The starting design is a nanobody that sits with its CDR1 and CDR2 loops along a strand and adjoining loop of its target, a cupin domain-containing protein, while CDR3 reaches across neighbouring strands. All complexes described here are computer models, and the binding outcomes drawn from them are predictions rather than measurements.

Target sequence: MNTLLSPTEPGHLSLLAPVATTTHGIVSRAVITTPALRLTLFHFAVGQELSEHTSKARAIVQILTGGCRFTVNGTAHELRAGDLLAMPPRAPHSVFATEAFSMLLTQITEPAATETAAPAATAAPSAR

Starting nanobody: QVQLVESGGGVVQPGRSLRLSCAASGFTDGILNMGWYRQAPGKQRELVARIAVRSGRTNYADSVKGRFTISRDNSKNTMYLQMNSLKPEDTAVYYCAAFSVDEDGPFYFYWGQGTQVTVSS

Predicted starting complex, target first:
């Protein structure tokens, strides 16, 4: 198994439980993965960074411990435990650990909008 | 297909130098960081050095600061570890690693097969 929680069974965990990490790195653990949803738990040692990138998914970041500089669309946000950052799809972003920190990343794959003819005369196409 | 191929390991005497190379190929995802890890017999794998691909910012384990230098040649998609003043304690299998993100969301950690470095008289 590669996730901390089952996508098909009830479960729970503490996101604030201590994680034994090596002293210098980034650790990521998949919490739940489904076709529409990914939750990933990150731990960063101080000074670590993720280079600027984009994602098709809508993303929400919640800082659990410590703090970081999170840059979205060129604007830096100084975040600390308890802060939440929302990112629309495809926004360029990067992360720098200003101190050791942890975060929960939630990624949502939104279905493409289904273009509906004025009458829904035939329901042959599957709606989502 | 993503591949990370290390080279440059060997047996050397204490105080000598080695240069490790890691050729990266087949990435369709965005590479975020690359780095070198090592694992000595009976020990956990540990980070030796890491470089952020966009900023070039580097990080080193305390045990290698001042002796090892990580660098990257973007034109060749190759990462290097220059290891000077080698000590017997540096004996380990050295792994190239890359951390990437797929545009659909998942993050991946890729590992090479490893190259042995042995420092002994």

Numbering runs sequentially along each chain. Binder Leu32, Val53 and Arg54 hydrogen-bond through their backbones to target Ser51, while binder Asn33, Ala52, Ser55 and Arg57 surround target Glu49. In CDR3, Phe99 and Phe107 cover the target's hydrophobic Phe42, Leu50 and Leu105. Each variant alters the binder and is compared with the parent sequence, the best design up to that point.

With L32Q in CDR1 and R57V in CDR2, predicted affinity falls sharply. In the parent, Leu32 rests against target Leu50 and His53, and Arg57 forms a salt bridge with target Glu49. The substitutions make the first site polar and strip the charge from the second, but no reliable pose emerges to show which matters more.

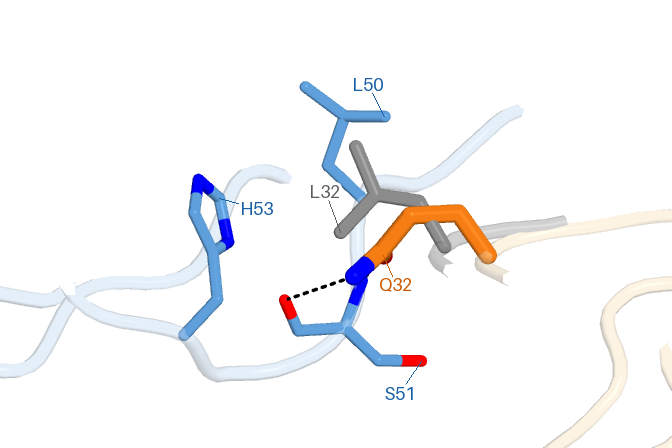
L32Q is shown beside target Leu50, Ser51 and His53, with the old side chain gray, the new one orange and target residues blue. In every panel, a dashed line is a polar contact in that particular model; the text goes by what most predictions agree on, which may be fewer bonds.

The variant pairing S55R in CDR2 with E103D in CDR3 underperforms badly in silico and cannot be placed with confidence. Ser55 ordinarily hydrogen-bonds to target Glu49, and Glu103 pairs with target Lys56. Aspartate keeps the negative charge but has less reach.

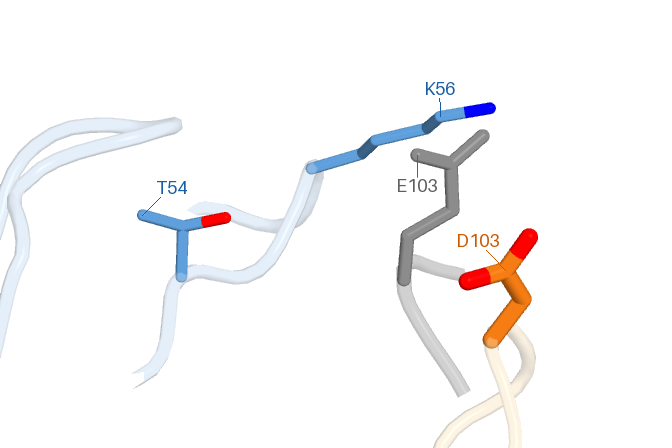
E103D is shown with target Thr54 and Lys56.

S55R alone also lowers predicted affinity steeply, leaving the pose uncertain. Arginine would complement the charge of target Glu49, so the likely problem is fitting a long side chain where serine makes a short hydrogen bond. This substitution could account for the preceding result by itself.

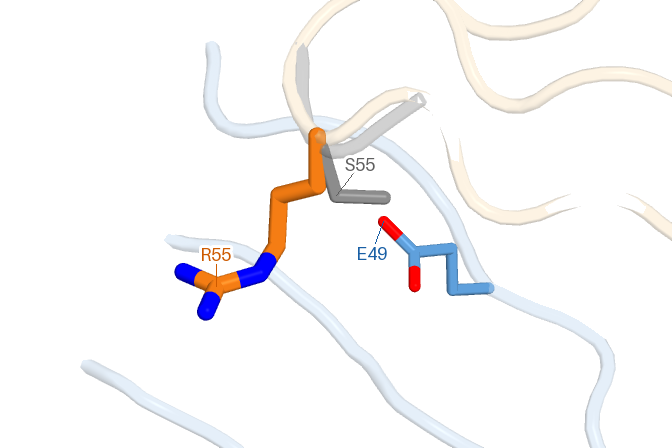
S55R is laid onto the parent's pose beside target Glu49.

A52I, in CDR2, makes the modelled interface deteriorate severely. Alanine's methyl group lies against target Glu49, and a branched side chain may not fit there, although the variant gives no dependable pose to confirm this.

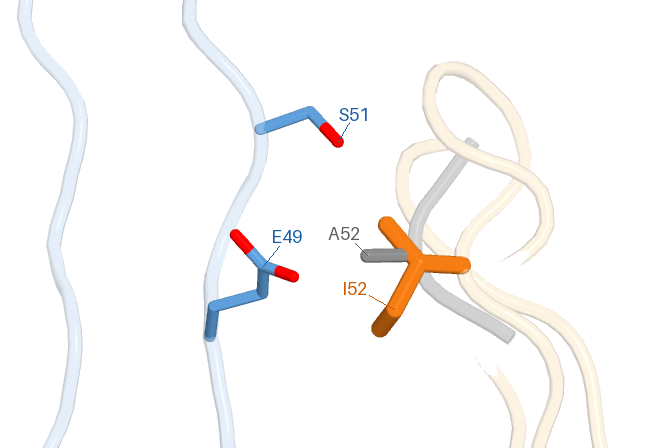
A52I is shown with target Glu49 and Ser51.

Taken by itself, L32Q underperforms in silico, though less severely than with R57V. Its placement is again unresolved. A polar amide is presumably a poor replacement for leucine's hydrocarbon against target Leu50 and His53.

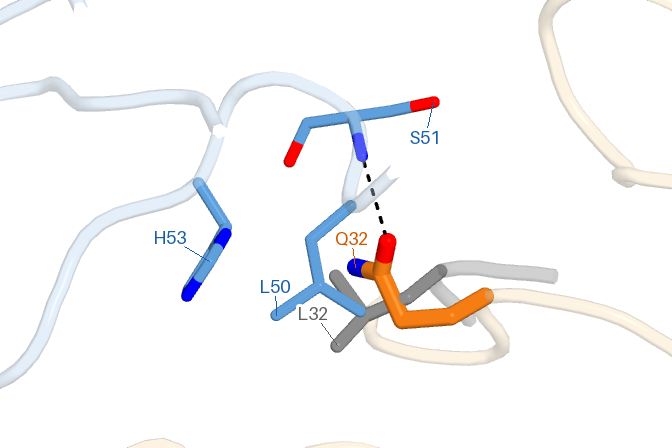
L32Q appears alongside target Leu50, Ser51 and His53.

When R54K in CDR2 accompanies P106D in CDR3, predicted affinity rises. Lys54 keeps the backbone bond to target Ser51 and exchanges a salt bridge with target Glu52 for packing and a hydrogen bond to that residue's backbone. Asp106 touches target Arg38, as proline does, and adds a salt bridge. The new charge pair is a plausible contributor, but neither substitution is tested alone. Both enter the parent sequence.

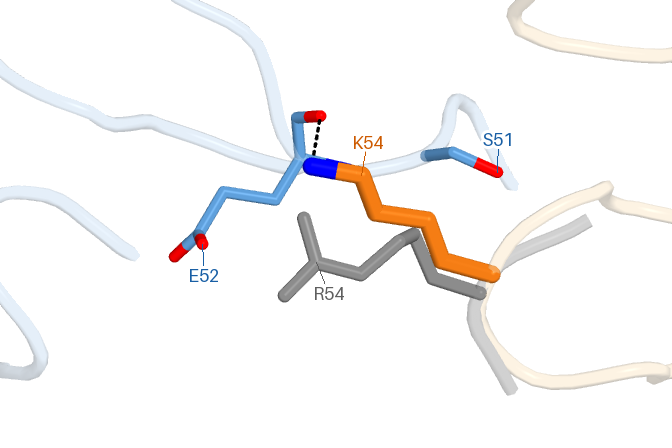
R54K is shown with target Ser51 and Glu52.

F109Y, in CDR3, improves the modelled interface and is carried forward. Phenylalanine makes no lasting target contact, whereas tyrosine, with its added hydroxyl, hydrogen-bonds to the backbone of target Ile26. The pose shifts: binder framework Tyr37 bonds to the backbone of target His24, while binder Val101 and Glu103 lose their packing against target His53 and Lys56. The new anchors appear to outweigh those losses.

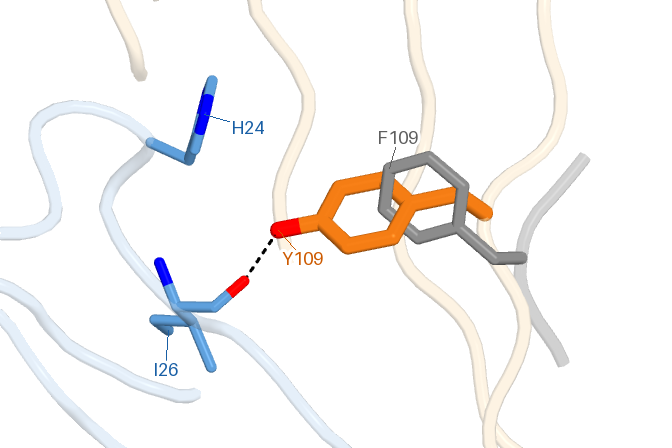
F109Y is shown with target His24 and Ile26.

Combining R50W in CDR2 with F107I in CDR3 causes a large fall in predicted affinity. Arg50 lies against target Ile26, but tryptophan only grazes target Gln48 and Glu49. Ile107 still meets target Phe42 but no longer reaches Leu105, and binder Phe99 loses its own contact with Phe42. Hydrophobic character apparently cannot make up for a mismatch in shape.

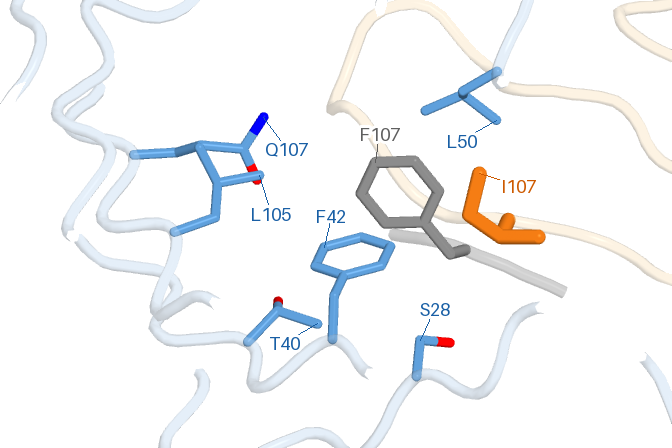
F107I is shown among target residues including Phe42, Leu50 and Leu105.

With L32T and F107I together, the modelled interface deteriorates greatly, and no clear binding mode remains. Both replacements are smaller and branch close to the backbone, which may weaken the packing against target Leu50, His53 and Leu105.

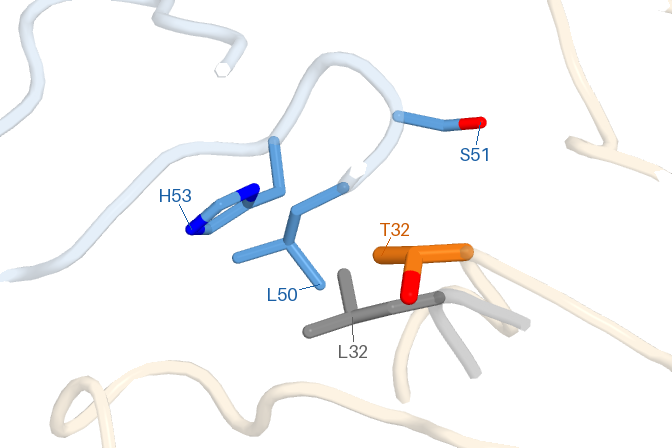
L32T is shown with target Leu50, Ser51 and His53.

The variant bearing L32V and R50Y underperforms in silico. Val32 keeps leucine's partners, while Tyr50 leaves target Ile26 to lie against Gln48 and bond to the backbone of Glu49. Binder Asn59 and Asp104 lose hydrogen bonds to target Gly47 and Arg38. Renewed contacts from binder Val101 and Glu103 do not seem to compensate.

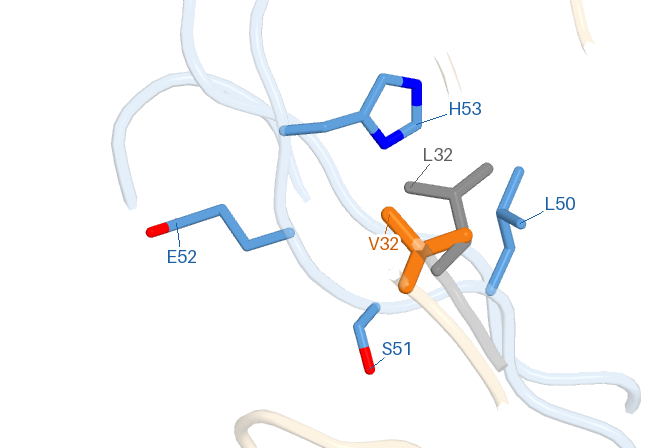
L32V is shown beside the target segment from Leu50 to His53.

Pairing L32N with R50Y sends predicted affinity far below the parent's. Asn32 gains a hydrogen bond to the backbone of target Ser51 but loses His53, and binder Phe99 parts from target Phe42. Since R50Y is shared with the preceding variant, the steeper fall suggests that position 32 prefers nonpolar packing to an extra polar bond.

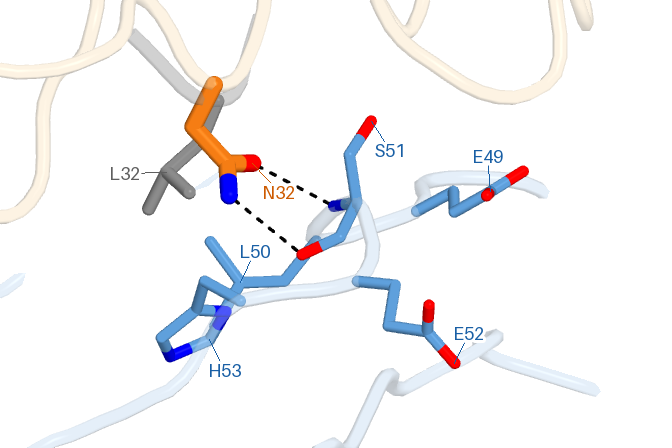
L32N is shown beside the target segment from Glu49 to His53.

R57S and N59G, both in CDR2, make the modelled interface deteriorate. Serine gives up arginine's salt bridge to target Glu49 and its packing against target Phe96. Glycine loses asparagine's contacts with target Gly47 and Gln48. The shortened residues probably leave this part of the strand too thinly covered.

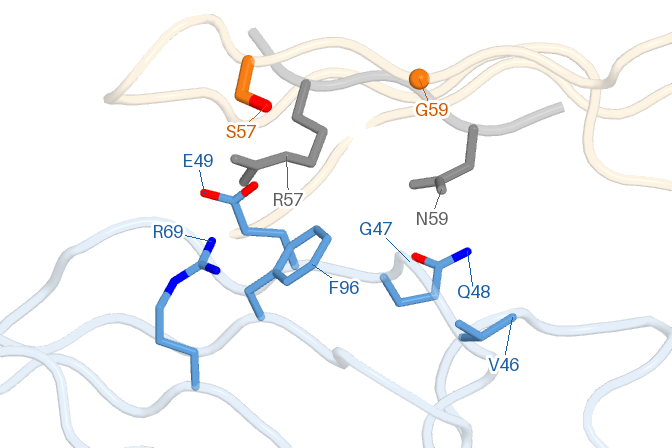
R57S and N59G are shown with target residues including Gly47, Gln48, Glu49 and Phe96.

N59F with F107Y outperforms the parent sequence in silico, and both are retained. Phe59 stays against target Gln48 while giving up the bond to Gly47. Tyr107 preserves the ring's contacts with target Phe42 and Leu105 and adds a hydrogen bond to His53. Elsewhere, binder Lys54 gains a salt bridge to target Glu52, and Tyr109 settles against target Ile26. Adding a hydroxyl without sacrificing packing may help, though the two substitutions cannot be separated.

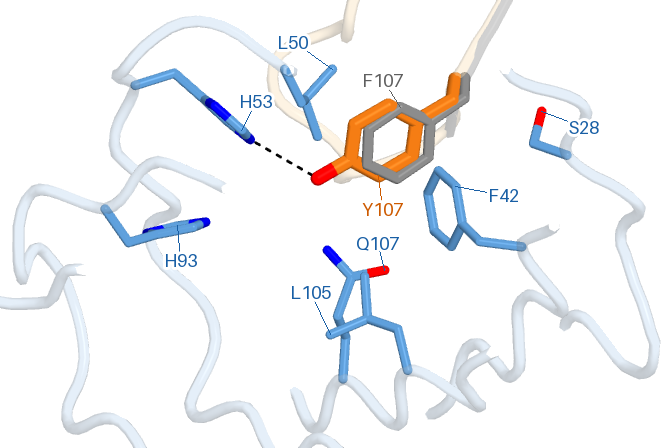
F107Y is shown among target residues including Phe42, His53 and Leu105.

Under V53S in CDR2 and V101I in CDR3, predicted affinity falls steeply. Locally both look productive: Ser53 adds a hydrogen bond to target Ser51, and Ile101 turns a glancing contact with target His53 into packing. The cost may lie elsewhere, as binder Leu32 and Arg50 lose packing against target Ser51 and Ile26, and Lys54 loses its salt bridge.

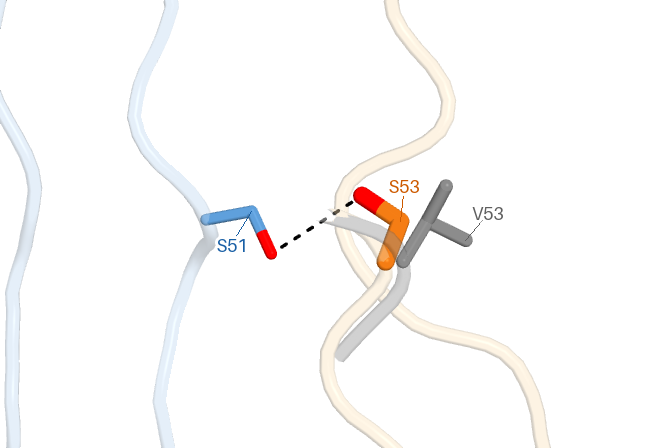
V53S is shown with target Ser51.

A52I, introduced into the current parent, underperforms heavily in silico. Isoleucine still touches target Glu49, but binder Leu32 and Val53 lose their backbone bonds to target Ser51, and binder Asn33 loses its bond to the Glu49 backbone. The extra bulk seems to wedge the partners apart, consistent with the earlier A52I result.

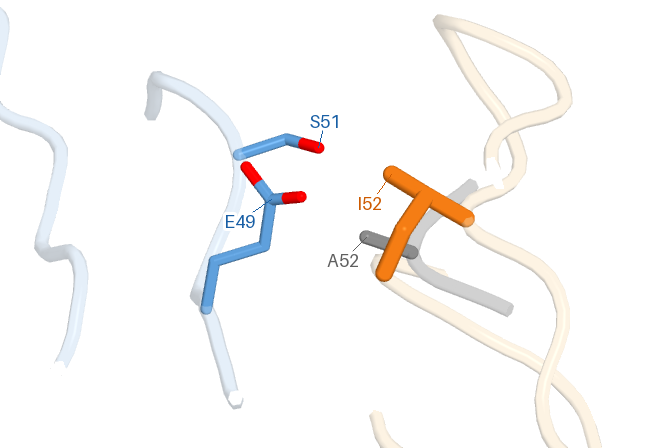
A52I appears alongside target Glu49 and Ser51.

With N33K in CDR1 and D104L in CDR3, the modelled interface deteriorates severely, yielding no trustworthy pose. In the parent, Asn33 bonds to the backbone of target Glu49, and the Asp104 backbone bonds to target Arg38. Lysine may be too long for the first site, and leucine removes a negative charge near that arginine; either could be responsible.

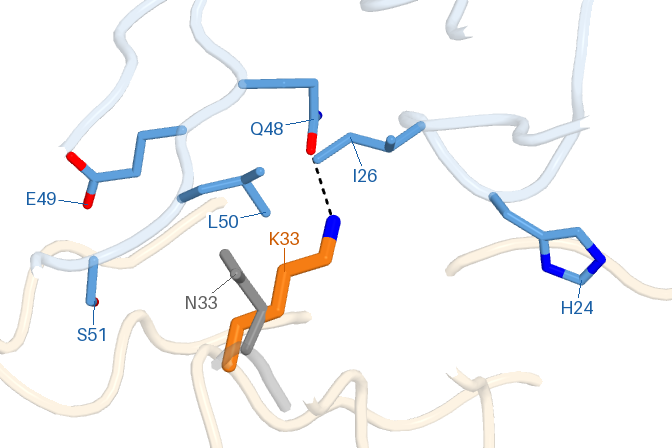
N33K is shown with target residues including Ile26, Glu49 and Leu50.

R50K lowers predicted affinity. Lysine keeps the positive charge and the hydrogen bond to target Gln48, and adds one to the backbone of target His24. However, arginine's packing against target Ile26 disappears, as does binder Phe99's against target Ser28. Arginine's length and flat guanidinium group may therefore matter beyond its charge.

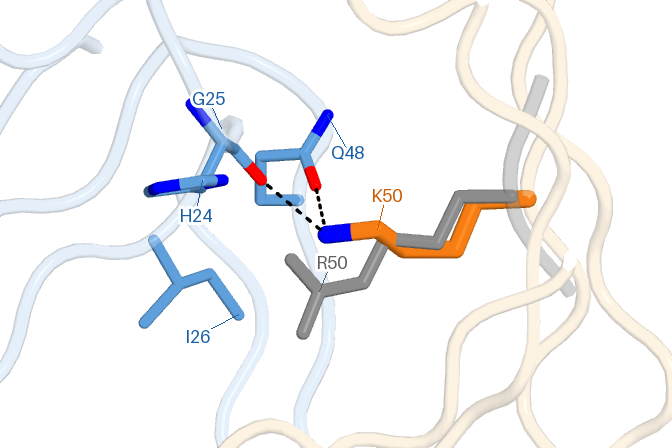
R50K is shown with target His24, Gly25, Ile26 and Gln48.

The best design overall carries R54K, N59F, P106D, F107Y and F109Y. It far outperforms the starting nanobody in silico, and its interface is predicted with confidence.

Final nanobody: QVQLVESGGGVVQPGRSLRLSCAASGFTDGILNMGWYRQAPGKQRELVARIAVKSGRTFYADSVKGRFTISRDNSKNTMYLQMNSLKPEDTAVYYCAAFSVDEDGDYYYYWGQGTQVTVSS

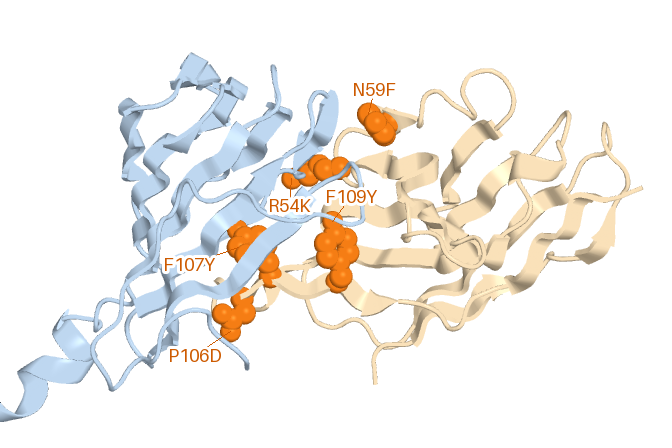
The whole final complex is shown with the target pale blue, the binder pale orange and the side chains that differ from the start as orange spheres.

Against this target, the predictions favor a binder that fits closely along the stretch from Gln48 to His53. On the binder, that means leucine at 32, asparagine at 33 and small residues at 52 and 55, with the backbone bonds to target Ser51 intact. Arg50 and Phe59 meet target Gln48, while Arg57 and Lys54 offer positive charges to target Glu49 and Glu52.

In CDR3, the models favor aromatic rings at 99 and 107 over the patch around target Phe42, and an aspartate at 106 facing target Arg38. Tyrosines at 107 and 109 combine packing with hydrogen bonding, though only the benefit at 109 is shown in isolation. The predictions argue against bulk at 52 or 55, polar residues at 32 and replacing Arg50. On the evidence of paired substitutions, they also disfavor shortening Arg57, removing the ring at 107, and gaining a local contact at the expense of the surrounding fit.